The starting design is a 225-residue antibody Fv that sits against a largely helical surface of its target, a bacterial plasmid stabilization system protein. All structures here are computational predictions, and every outcome is calculated from the modelled interface rather than measured.

Target sequence: MKPLAWRPQARIDRQKEVRHYRDHAGPSVAQRLVDASWKALEQVRRDPAIGSPRIGELIEIPGLRSWRVAAFPLIWFYFERADCIDVVRLLGERQDILSIFGEEGGVT

Starting design: VH: QITLKESGPTLVKPTQTLTLTCTVSGFSPTKYGDHWIRQPPGKALEWLGVIESKGYKYYNAAFMSRLTITKDNSKNQVVLTMNNMDPVDTATYYCARNDEGDSGDIYWGQGTLVTVSS VL: DIQMTQSPSSLSASVGDRVTITCKASQDIKMELAWYQQKPGKAPKLLIYDATARATGVPDRFSGSGYGTDFTFTISSLQPEDIATYFCQQDDILTSTFGQGTKLEIK

Predicted starting complex, target first:
Amino acid sequence: MKPLAWRPQARIDRQKEVRHYRDHAGPSVAQRLVDASWKALEQVRRDPAIGSPRIGELIEIPGLRSWRVAAFPLIWFYFERADCIDVVRLLGERQDILSIFGEEGGVT
Amino acid sequence: QITLKESGPTLVKPTQTLTLTCTVSGFSPTKYGDHWIRQPPGKALEWLGVIESKGYKYYNAAFMSRLTITKDNSKNQVVLTMNNMDPVDTATYYCARNDEGDSGDIYWGQGTLVTVSS
Amino acid sequence: DIQMTQSPSSLSASVGDRVTITCKASQDIKMELAWYQQKPGKAPKLLIYDATARATGVPDRFSGSGYGTDFTFTISSLQPEDIATYFCQQDDILTSTFGQGTKLEIK
């Protein structure tokens, strides 16, 4: 299995979401998010092609794949690279994903 | 730059209550966790607990029966209260602020040695 | 509750040696592990986070590896200023547990 390579923003995204759920839904729900976010990335490590290319195609970022965190409205965005899984972002389903990736430029 | 400083008694008798204050100064993140960690002489660090900027608290289960962490926002202070002190509680006590916003950085105080003896 | 078991508890090595310290978690913690250096009388200093990432300003001779339950910290060529206690920390954003430490001496 390829190792994970975390972009700084992806790490920050996860921290903010875990803290958000802790603050608004309590520590038990936040712990479930911690576990589910990792389970989603382990699934991606086992089979990097499992993530949908659909959003990447829509926003014109070739190779970008998305994989949802089970039981939470959160989506991992990543690339499969030759030597790693490039973990790009963790975004909410209701966020304006096109604007977010457009504003950041240079995702690839 | 953010600075943390622990203050309080350096000598406590068995059964007494320890109160330590961490005073935070300088530029600080708006979302953070304030941790208390201790280190008995020659031994491992022991995480005691955290109080977050929004008031959530989490304690190490081993200490939760005698441990309280509170904060005084008007003085930018975090207070550790630990009841029923015992000589085994002799340690250097640290406070640390973890940036929960943009950086994930952690800033440590220099620590204060608390000796528990009769 | 997660326990972190670190080995060895103490270690002597010569300048230039490759030093290896291990940390075992009682359950799968993925890559949520940090390594700290603590010199006598000083606050701990973060060296490695997320199992493998060097903190800013940390020399290349310090490295970390591992995933799941078994983690390794390596100093590729020991320097005199590396005399310290080294310890791991599990940190899952919500709680934290430290290893008992490895005291490193130069002989």

Residues are numbered sequentially along each chain, not by an antibody convention. The heavy chain covers target Arg19, Arg22 and Asp23, using Glu52, Tyr56 and Tyr58 of CDR-H2 and Glu100 of CDR-H3. Light-chain Lys30, Met31 and Glu32 of CDR-L1 gather around target Trp38, while light-chain Ile93 and Leu94 of CDR-L3 lie over target Val18. Each round alters the best design so far, called the template, and is judged against it.

In round 1, heavy-chain E52Y + light-chain D92N is predicted to strengthen binding. Heavy-chain Glu52 forms a salt bridge with target Arg22 but also lies near the like charge of target Asp23. Tyrosine still rests against the arginine, giving up both the attraction and the repulsion. Light-chain residue 92, in CDR-L3, only grazes target Gln31 and Val34 in either form. The contacts do not reveal which substitution is responsible, and both enter the template.

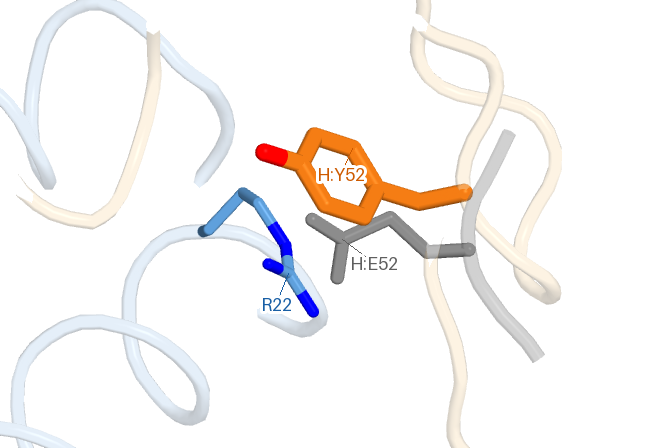
Heavy-chain E52Y beside target Arg22, with the old side chain in gray, the new one in orange and the target in blue. Only one of the repeated predictions is pictured each time, with dashes for its possible hydrogen bonds; the text follows the consensus of the predictions, so the two can differ.

Round 2, heavy-chain Y52E + S103P, brings a predicted gain. The pose shifts, so the restored heavy-chain Glu52 finds different partners, forming a hydrogen bond to target Gln15 and a salt bridge with target Arg19. In CDR-H3, Pro103 leans on target Arg11, where serine had no lasting contact. Heavy-chain Lys31 now meets target Ile12, heavy-chain Tyr56 meets target Arg19, and heavy-chain Glu100 hydrogen-bonds to target Gln15. Proline restricts the backbone and may hold the loop in a shape suited to this pose, although its effect is not isolated here. Both substitutions are carried forward.

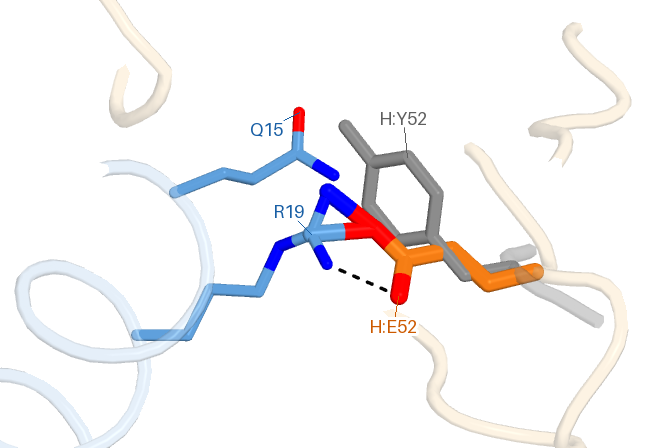
Heavy-chain Y52E with target Gln15 and Arg19, the old binder superimposed on the new pose.

Heavy-chain Y56N + G101K, in round 3, comes out far behind in the prediction. Heavy-chain Tyr56 lies against target Arg19 and Asp23 and hydrogen-bonds to target Arg22 and Asp23, whereas the shorter asparagine holds none of them. Lys101 in CDR-H3 reaches target Ile12, but heavy-chain Lys31 loses that residue and heavy-chain Glu100 loses its hydrogen bond. Either the missing ring or a positive charge near an arginine-rich helix could be costly, and the template stays.

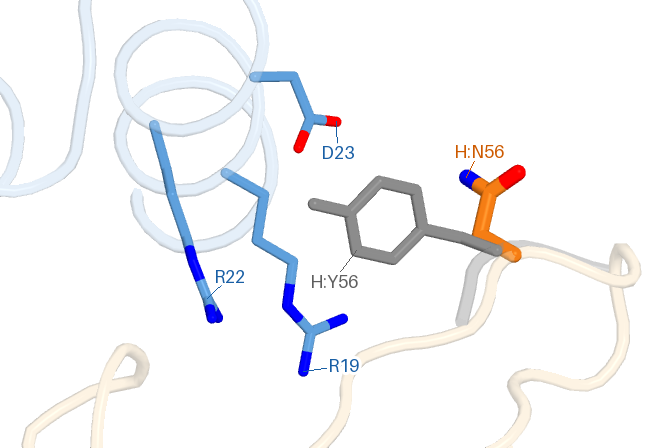
Heavy-chain Y56N with target Arg19, Arg22 and Asp23.

Round 4 combines heavy-chain Y58S + light-chain T52S and leaves predicted binding essentially unchanged. Heavy-chain Ser58 replaces the ring's contact with target Arg22 by a hydrogen bond, plausibly an even trade. Light-chain residue 52, in CDR-L2, has no persistent target contact before or after. Neither substitution is kept.

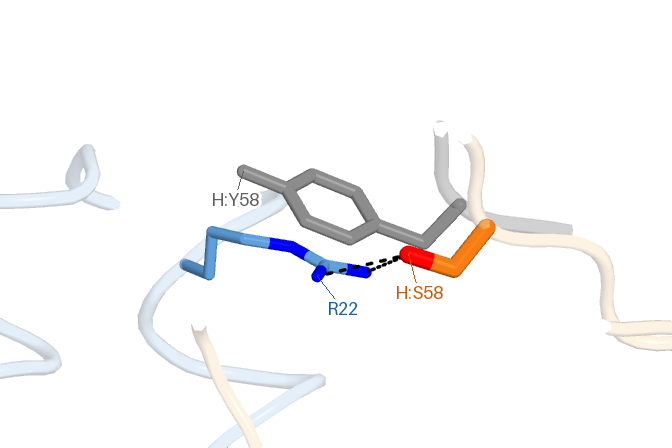
Heavy-chain Y58S beside target Arg22.

In round 5, heavy-chain P103D + light-chain M31F gives a large predicted loss. Locally both look attractive: the aspartate adds a salt bridge with target Arg11, and the phenylalanine keeps contact with target Trp38 while reaching target Arg45. However, heavy-chain Lys31 and Glu100 lose their contacts with target Ile12 and Gln15. Removing the proline may unsettle the heavy-chain loops, though the bulkier light-chain residue could also contribute. The pair is discarded.

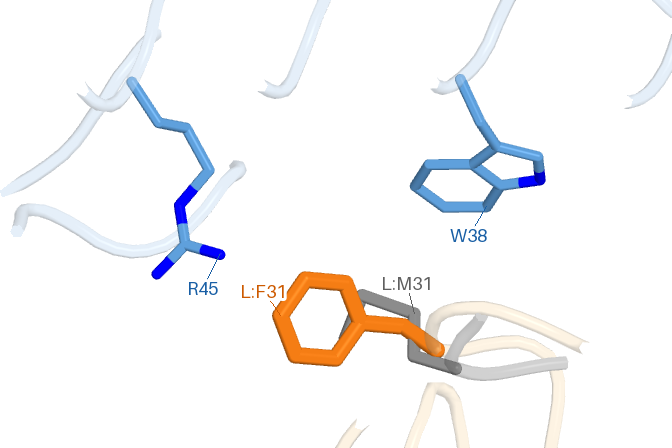
Light-chain M31F with target Trp38 and Arg45.

Heavy-chain P103Y, alone in round 6, is predicted to weaken binding greatly. The tyrosine merely brushes target Arg11 and Gln15. The same heavy-chain Lys31 and Glu100 contacts disappear, and heavy-chain Tyr56 leaves target Arg19. Since two very different replacements are accompanied by the same losses, proline probably matters through loop shape as well as direct contact. It remains in the template.

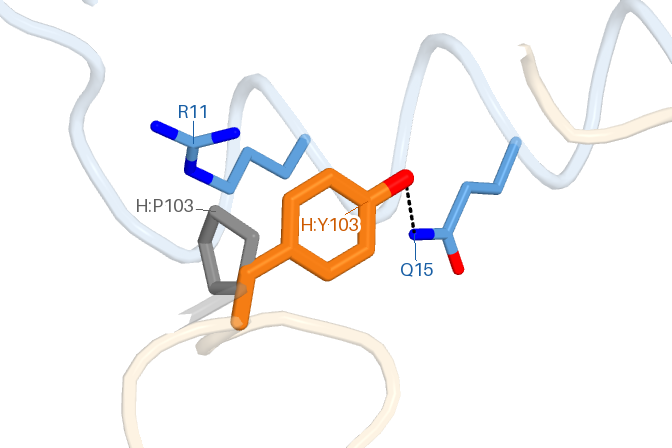
Heavy-chain P103Y with target Arg11 and Gln15.

Round 7, light-chain K30M + D50E, comes out behind in the prediction. In the template, light-chain Lys30 rests on target Trp38, and methionine extends that contact to target Asp35 and Lys39. Glu50 in CDR-L2 preserves the aspartate's salt bridge with target Arg11. The contacts do not explain the loss, though a nonpolar side chain beside a carboxylate or a longer acid in an existing bridge might each fit less well. Neither is retained.

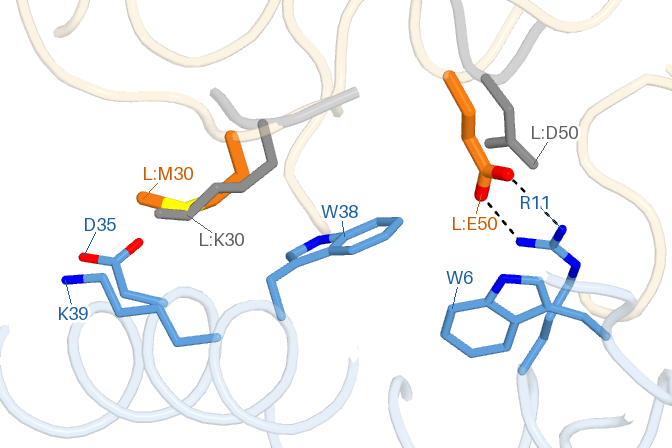
Light-chain K30M + D50E with target Trp6, Arg11, Asp35, Trp38 and Lys39.

In round 8, light-chain K30R is predicted to strengthen binding. Arginine keeps the contact with target Trp38 and also lies against target Asp35, forming a salt bridge that the template's lysine lacks. The charge is the same, so the gain probably comes from the longer reach and multiple hydrogen-bond donors of the guanidinium group. Light-chain Arg30 joins the template.

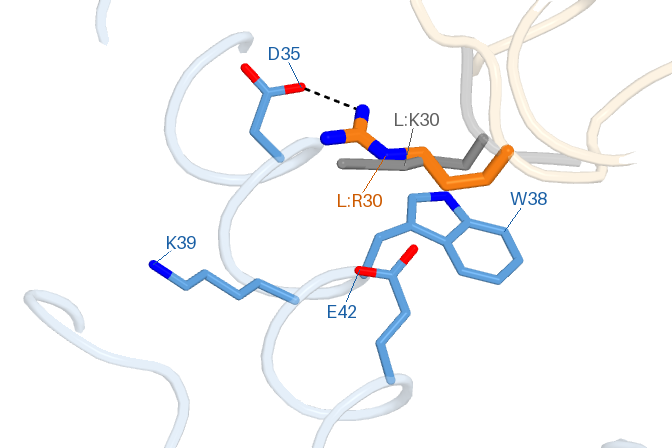
Light-chain K30R with target Asp35, Trp38, Lys39 and Glu42.

Light-chain M31E + E32F falls far behind in the prediction for round 9. Light-chain Glu32 forms a salt bridge with target Arg14 and both touches and hydrogen-bonds to target Trp38. Phenylalanine offers only nonpolar contact, with target Trp6 and Trp38. Light-chain Glu31 loses the methionine's hold on target Trp38, and light-chain Arg30 loses its bridge to target Asp35. The disruption thus appears to span CDR-L1, and the variant is dropped.

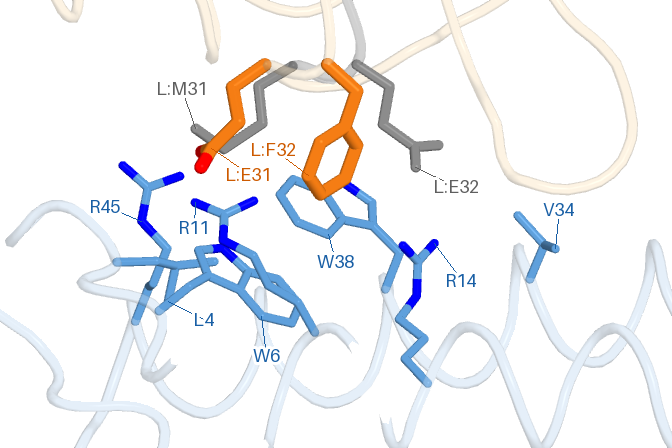
Light-chain M31E + E32F among target residues including Leu4, Trp6, Arg14 and Trp38.

Round 10, light-chain R30H, finishes level with the template in the prediction. Histidine touches target Asp35 and Trp38 as arginine does, with a hydrogen bond to the aspartate replacing the salt bridge. This suggests that a well-placed donor can serve here without a full positive charge. Arginine stays.

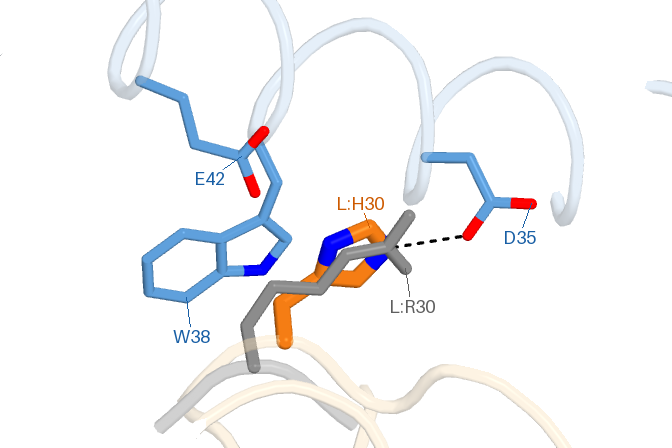
Light-chain R30H with target Asp35, Trp38 and Glu42.

In round 11, heavy-chain Y58D + light-chain E32R produces a large predicted loss. Heavy-chain Asp58 gains a salt bridge with target Arg22. Light-chain Arg32, however, gives up both polar bonds of the glutamate and places a positive charge near target Arg11 and Arg14. That repulsion is a likely cause, although heavy-chain contacts with target Gln15 and Asp23 also vanish and the two substitutions cannot be separated. The template is unchanged.

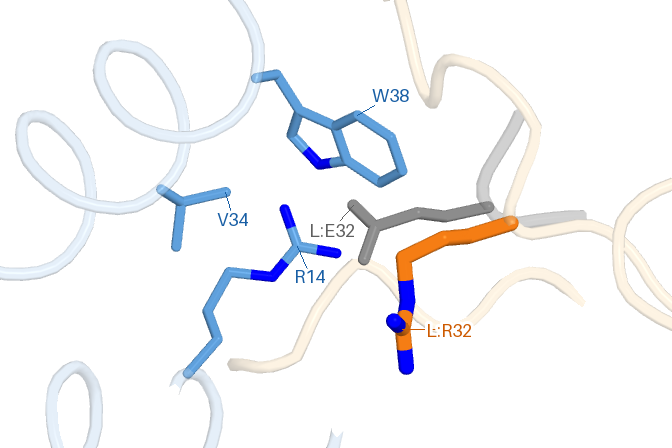
Light-chain E32R with target Arg14, Val34 and Trp38.

Light-chain M31V + I93W, in round 12, is predicted to weaken binding. Valine still touches target Trp38. Light-chain Ile93 spans target Arg14, Gln15 and Val18, but tryptophan keeps only the arginine, and the neighbouring light-chain Leu94 loses target Val34. The large ring may fit poorly against the helix, though the shorter valine could share the cost. Both are set aside.

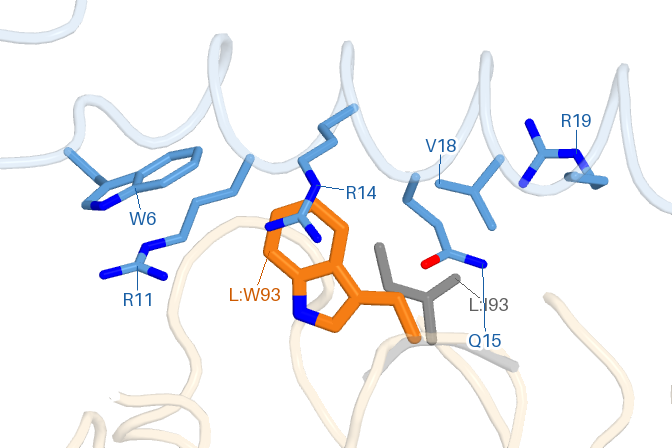
Light-chain I93W among target residues including Arg14, Gln15 and Val18.

Round 13 pairs heavy-chain G101D + light-chain R30Y, with no appreciable change in predicted binding. Like histidine, the tyrosine hydrogen-bonds to target Asp35 and lies against target Trp38. Heavy-chain Asp101 only skims target Ile12. CDR-H2 meanwhile exchanges contacts, with heavy-chain Glu52 gaining a salt bridge to target Arg22 as heavy-chain Tyr56 loses its hydrogen bond there. These changes may offset each other, and neither substitution is adopted.

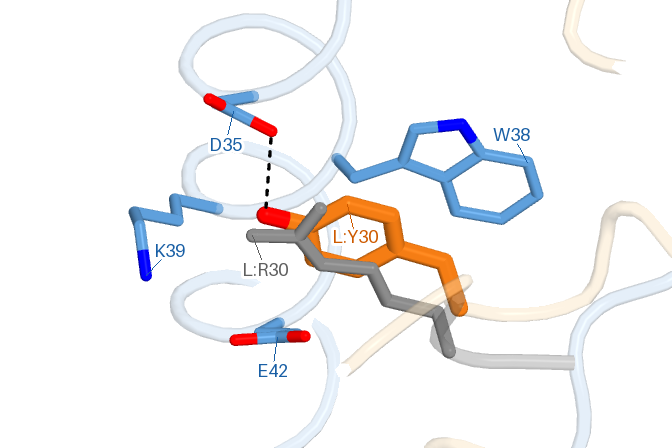
Light-chain R30Y with target Asp35, Trp38, Lys39 and Glu42.

In round 14, heavy-chain Y56W + light-chain M31Y comes out behind in the prediction. The tryptophan still touches target Asp23 but loses target Arg19 and the hydrogen bonds of the original tyrosine, suggesting that an aromatic ring alone is insufficient. Light-chain Tyr31 keeps target Trp38 and adds contact with target Leu4 and a hydrogen bond to target Trp6. Whether it helps or harms on its own is unknown, and the pair is not kept.

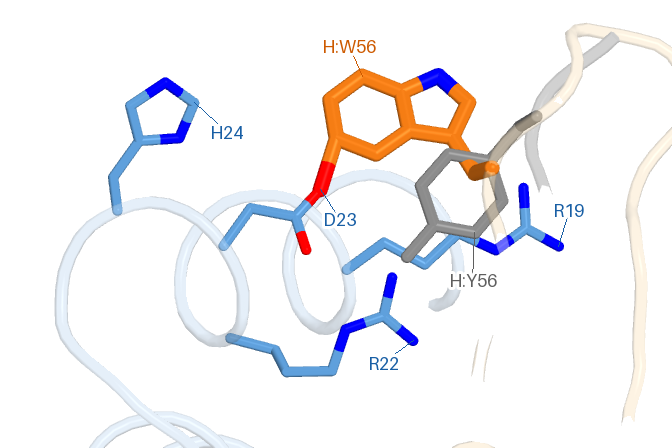
Heavy-chain Y56W with target Arg19, Arg22, Asp23 and His24.

Light-chain E32I gives a predicted loss in round 15. Isoleucine preserves the nonpolar contact with target Trp38 but can form neither the hydrogen bond to it nor the salt bridge with target Arg14. As a lone substitution, this is the most direct evidence for the value of the glutamate, most likely through those polar bonds. The template keeps light-chain Glu32.

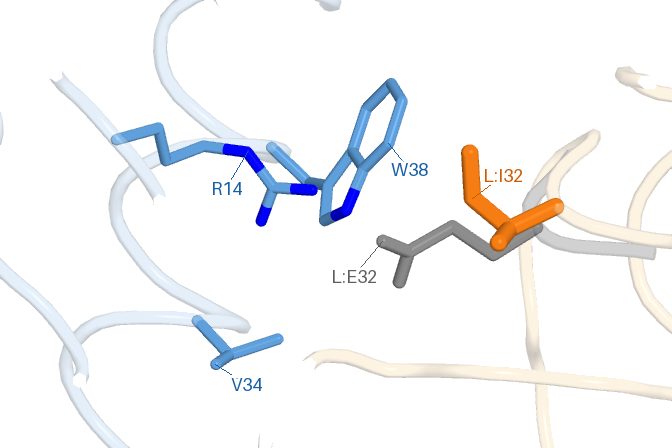
Light-chain E32I with target Arg14, Val34 and Trp38.

Round 16, heavy-chain Y56A + light-chain N92Q, is predicted to weaken binding. Alanine gives up the tyrosine's contacts with target Arg19, Arg22 and Asp23, although heavy-chain Tyr58 now reaches the first of these. Light-chain Gln92 remains at the fringe, near target Val34 and Trp38. The missing tyrosine is the more plausible cause, but it is not isolated, and neither substitution is carried forward.

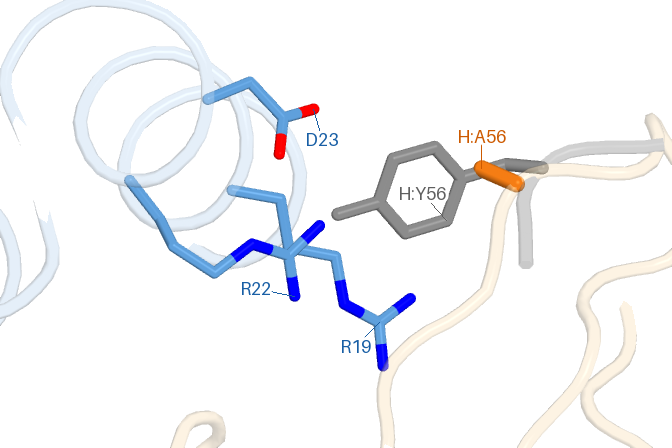
Heavy-chain Y56A with target Arg19, Arg22 and Asp23.

The best design of the series is the template from round 8, which differs from the start by heavy-chain S103P and light-chain K30R + D92N. It comes out far ahead of the starting design in the prediction, and its interface is modelled with confidence.

Final design: VH: QITLKESGPTLVKPTQTLTLTCTVSGFSPTKYGDHWIRQPPGKALEWLGVIESKGYKYYNAAFMSRLTITKDNSKNQVVLTMNNMDPVDTATYYCARNDEGDPGDIYWGQGTLVTVSS VL: DIQMTQSPSSLSASVGDRVTITCKASQDIRMELAWYQQKPGKAPKLLIYDATARATGVPDRFSGSGYGTDFTFTISSLQPEDIATYFCQQDNILTSTFGQGTKLEIK

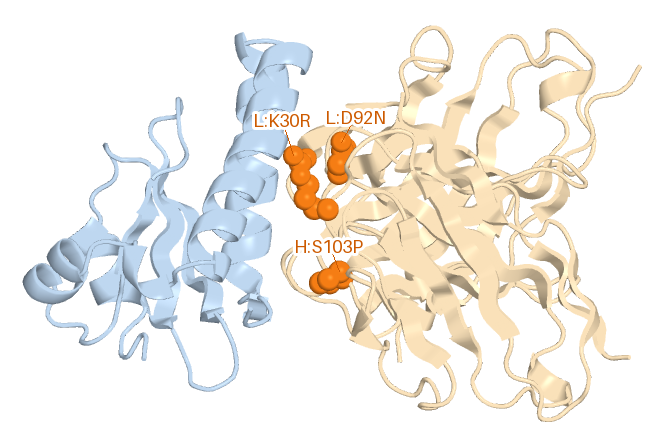
The whole final complex, with the target in pale blue, the binder in pale orange and the side chains that differ from the start as orange spheres.

Against this target, the predictions favor a binder that meets the arginine-rich helix with well-placed acids: light-chain Asp50 at target Arg11, light-chain Glu32 at target Arg14, and heavy-chain Glu52 at target Arg19, with heavy-chain Glu100 hydrogen-bonding to target Gln15. They favor proline at heavy-chain 103, against target Arg11. Light-chain 30 is best filled by a side chain that covers target Trp38 while bonding to target Asp35, as arginine, histidine and, in a paired variant, tyrosine do. On the evidence of paired substitutions only, they also favor tyrosine at heavy-chain 56, methionine at light-chain 31 and isoleucine at light-chain 93, which with light-chain Leu94 provides aliphatic contact around target Val18. Heavy-chain 58 appears to tolerate serine.

The changes to avoid are a nonpolar or positive residue at light-chain 32, replacement of heavy-chain Pro103 and, less certainly, loss of heavy-chain Tyr56 or added bulk at light-chain 93. A new salt bridge or a larger ring does not ensure a predicted gain, so each substitution should be weighed together with the contacts lost around it.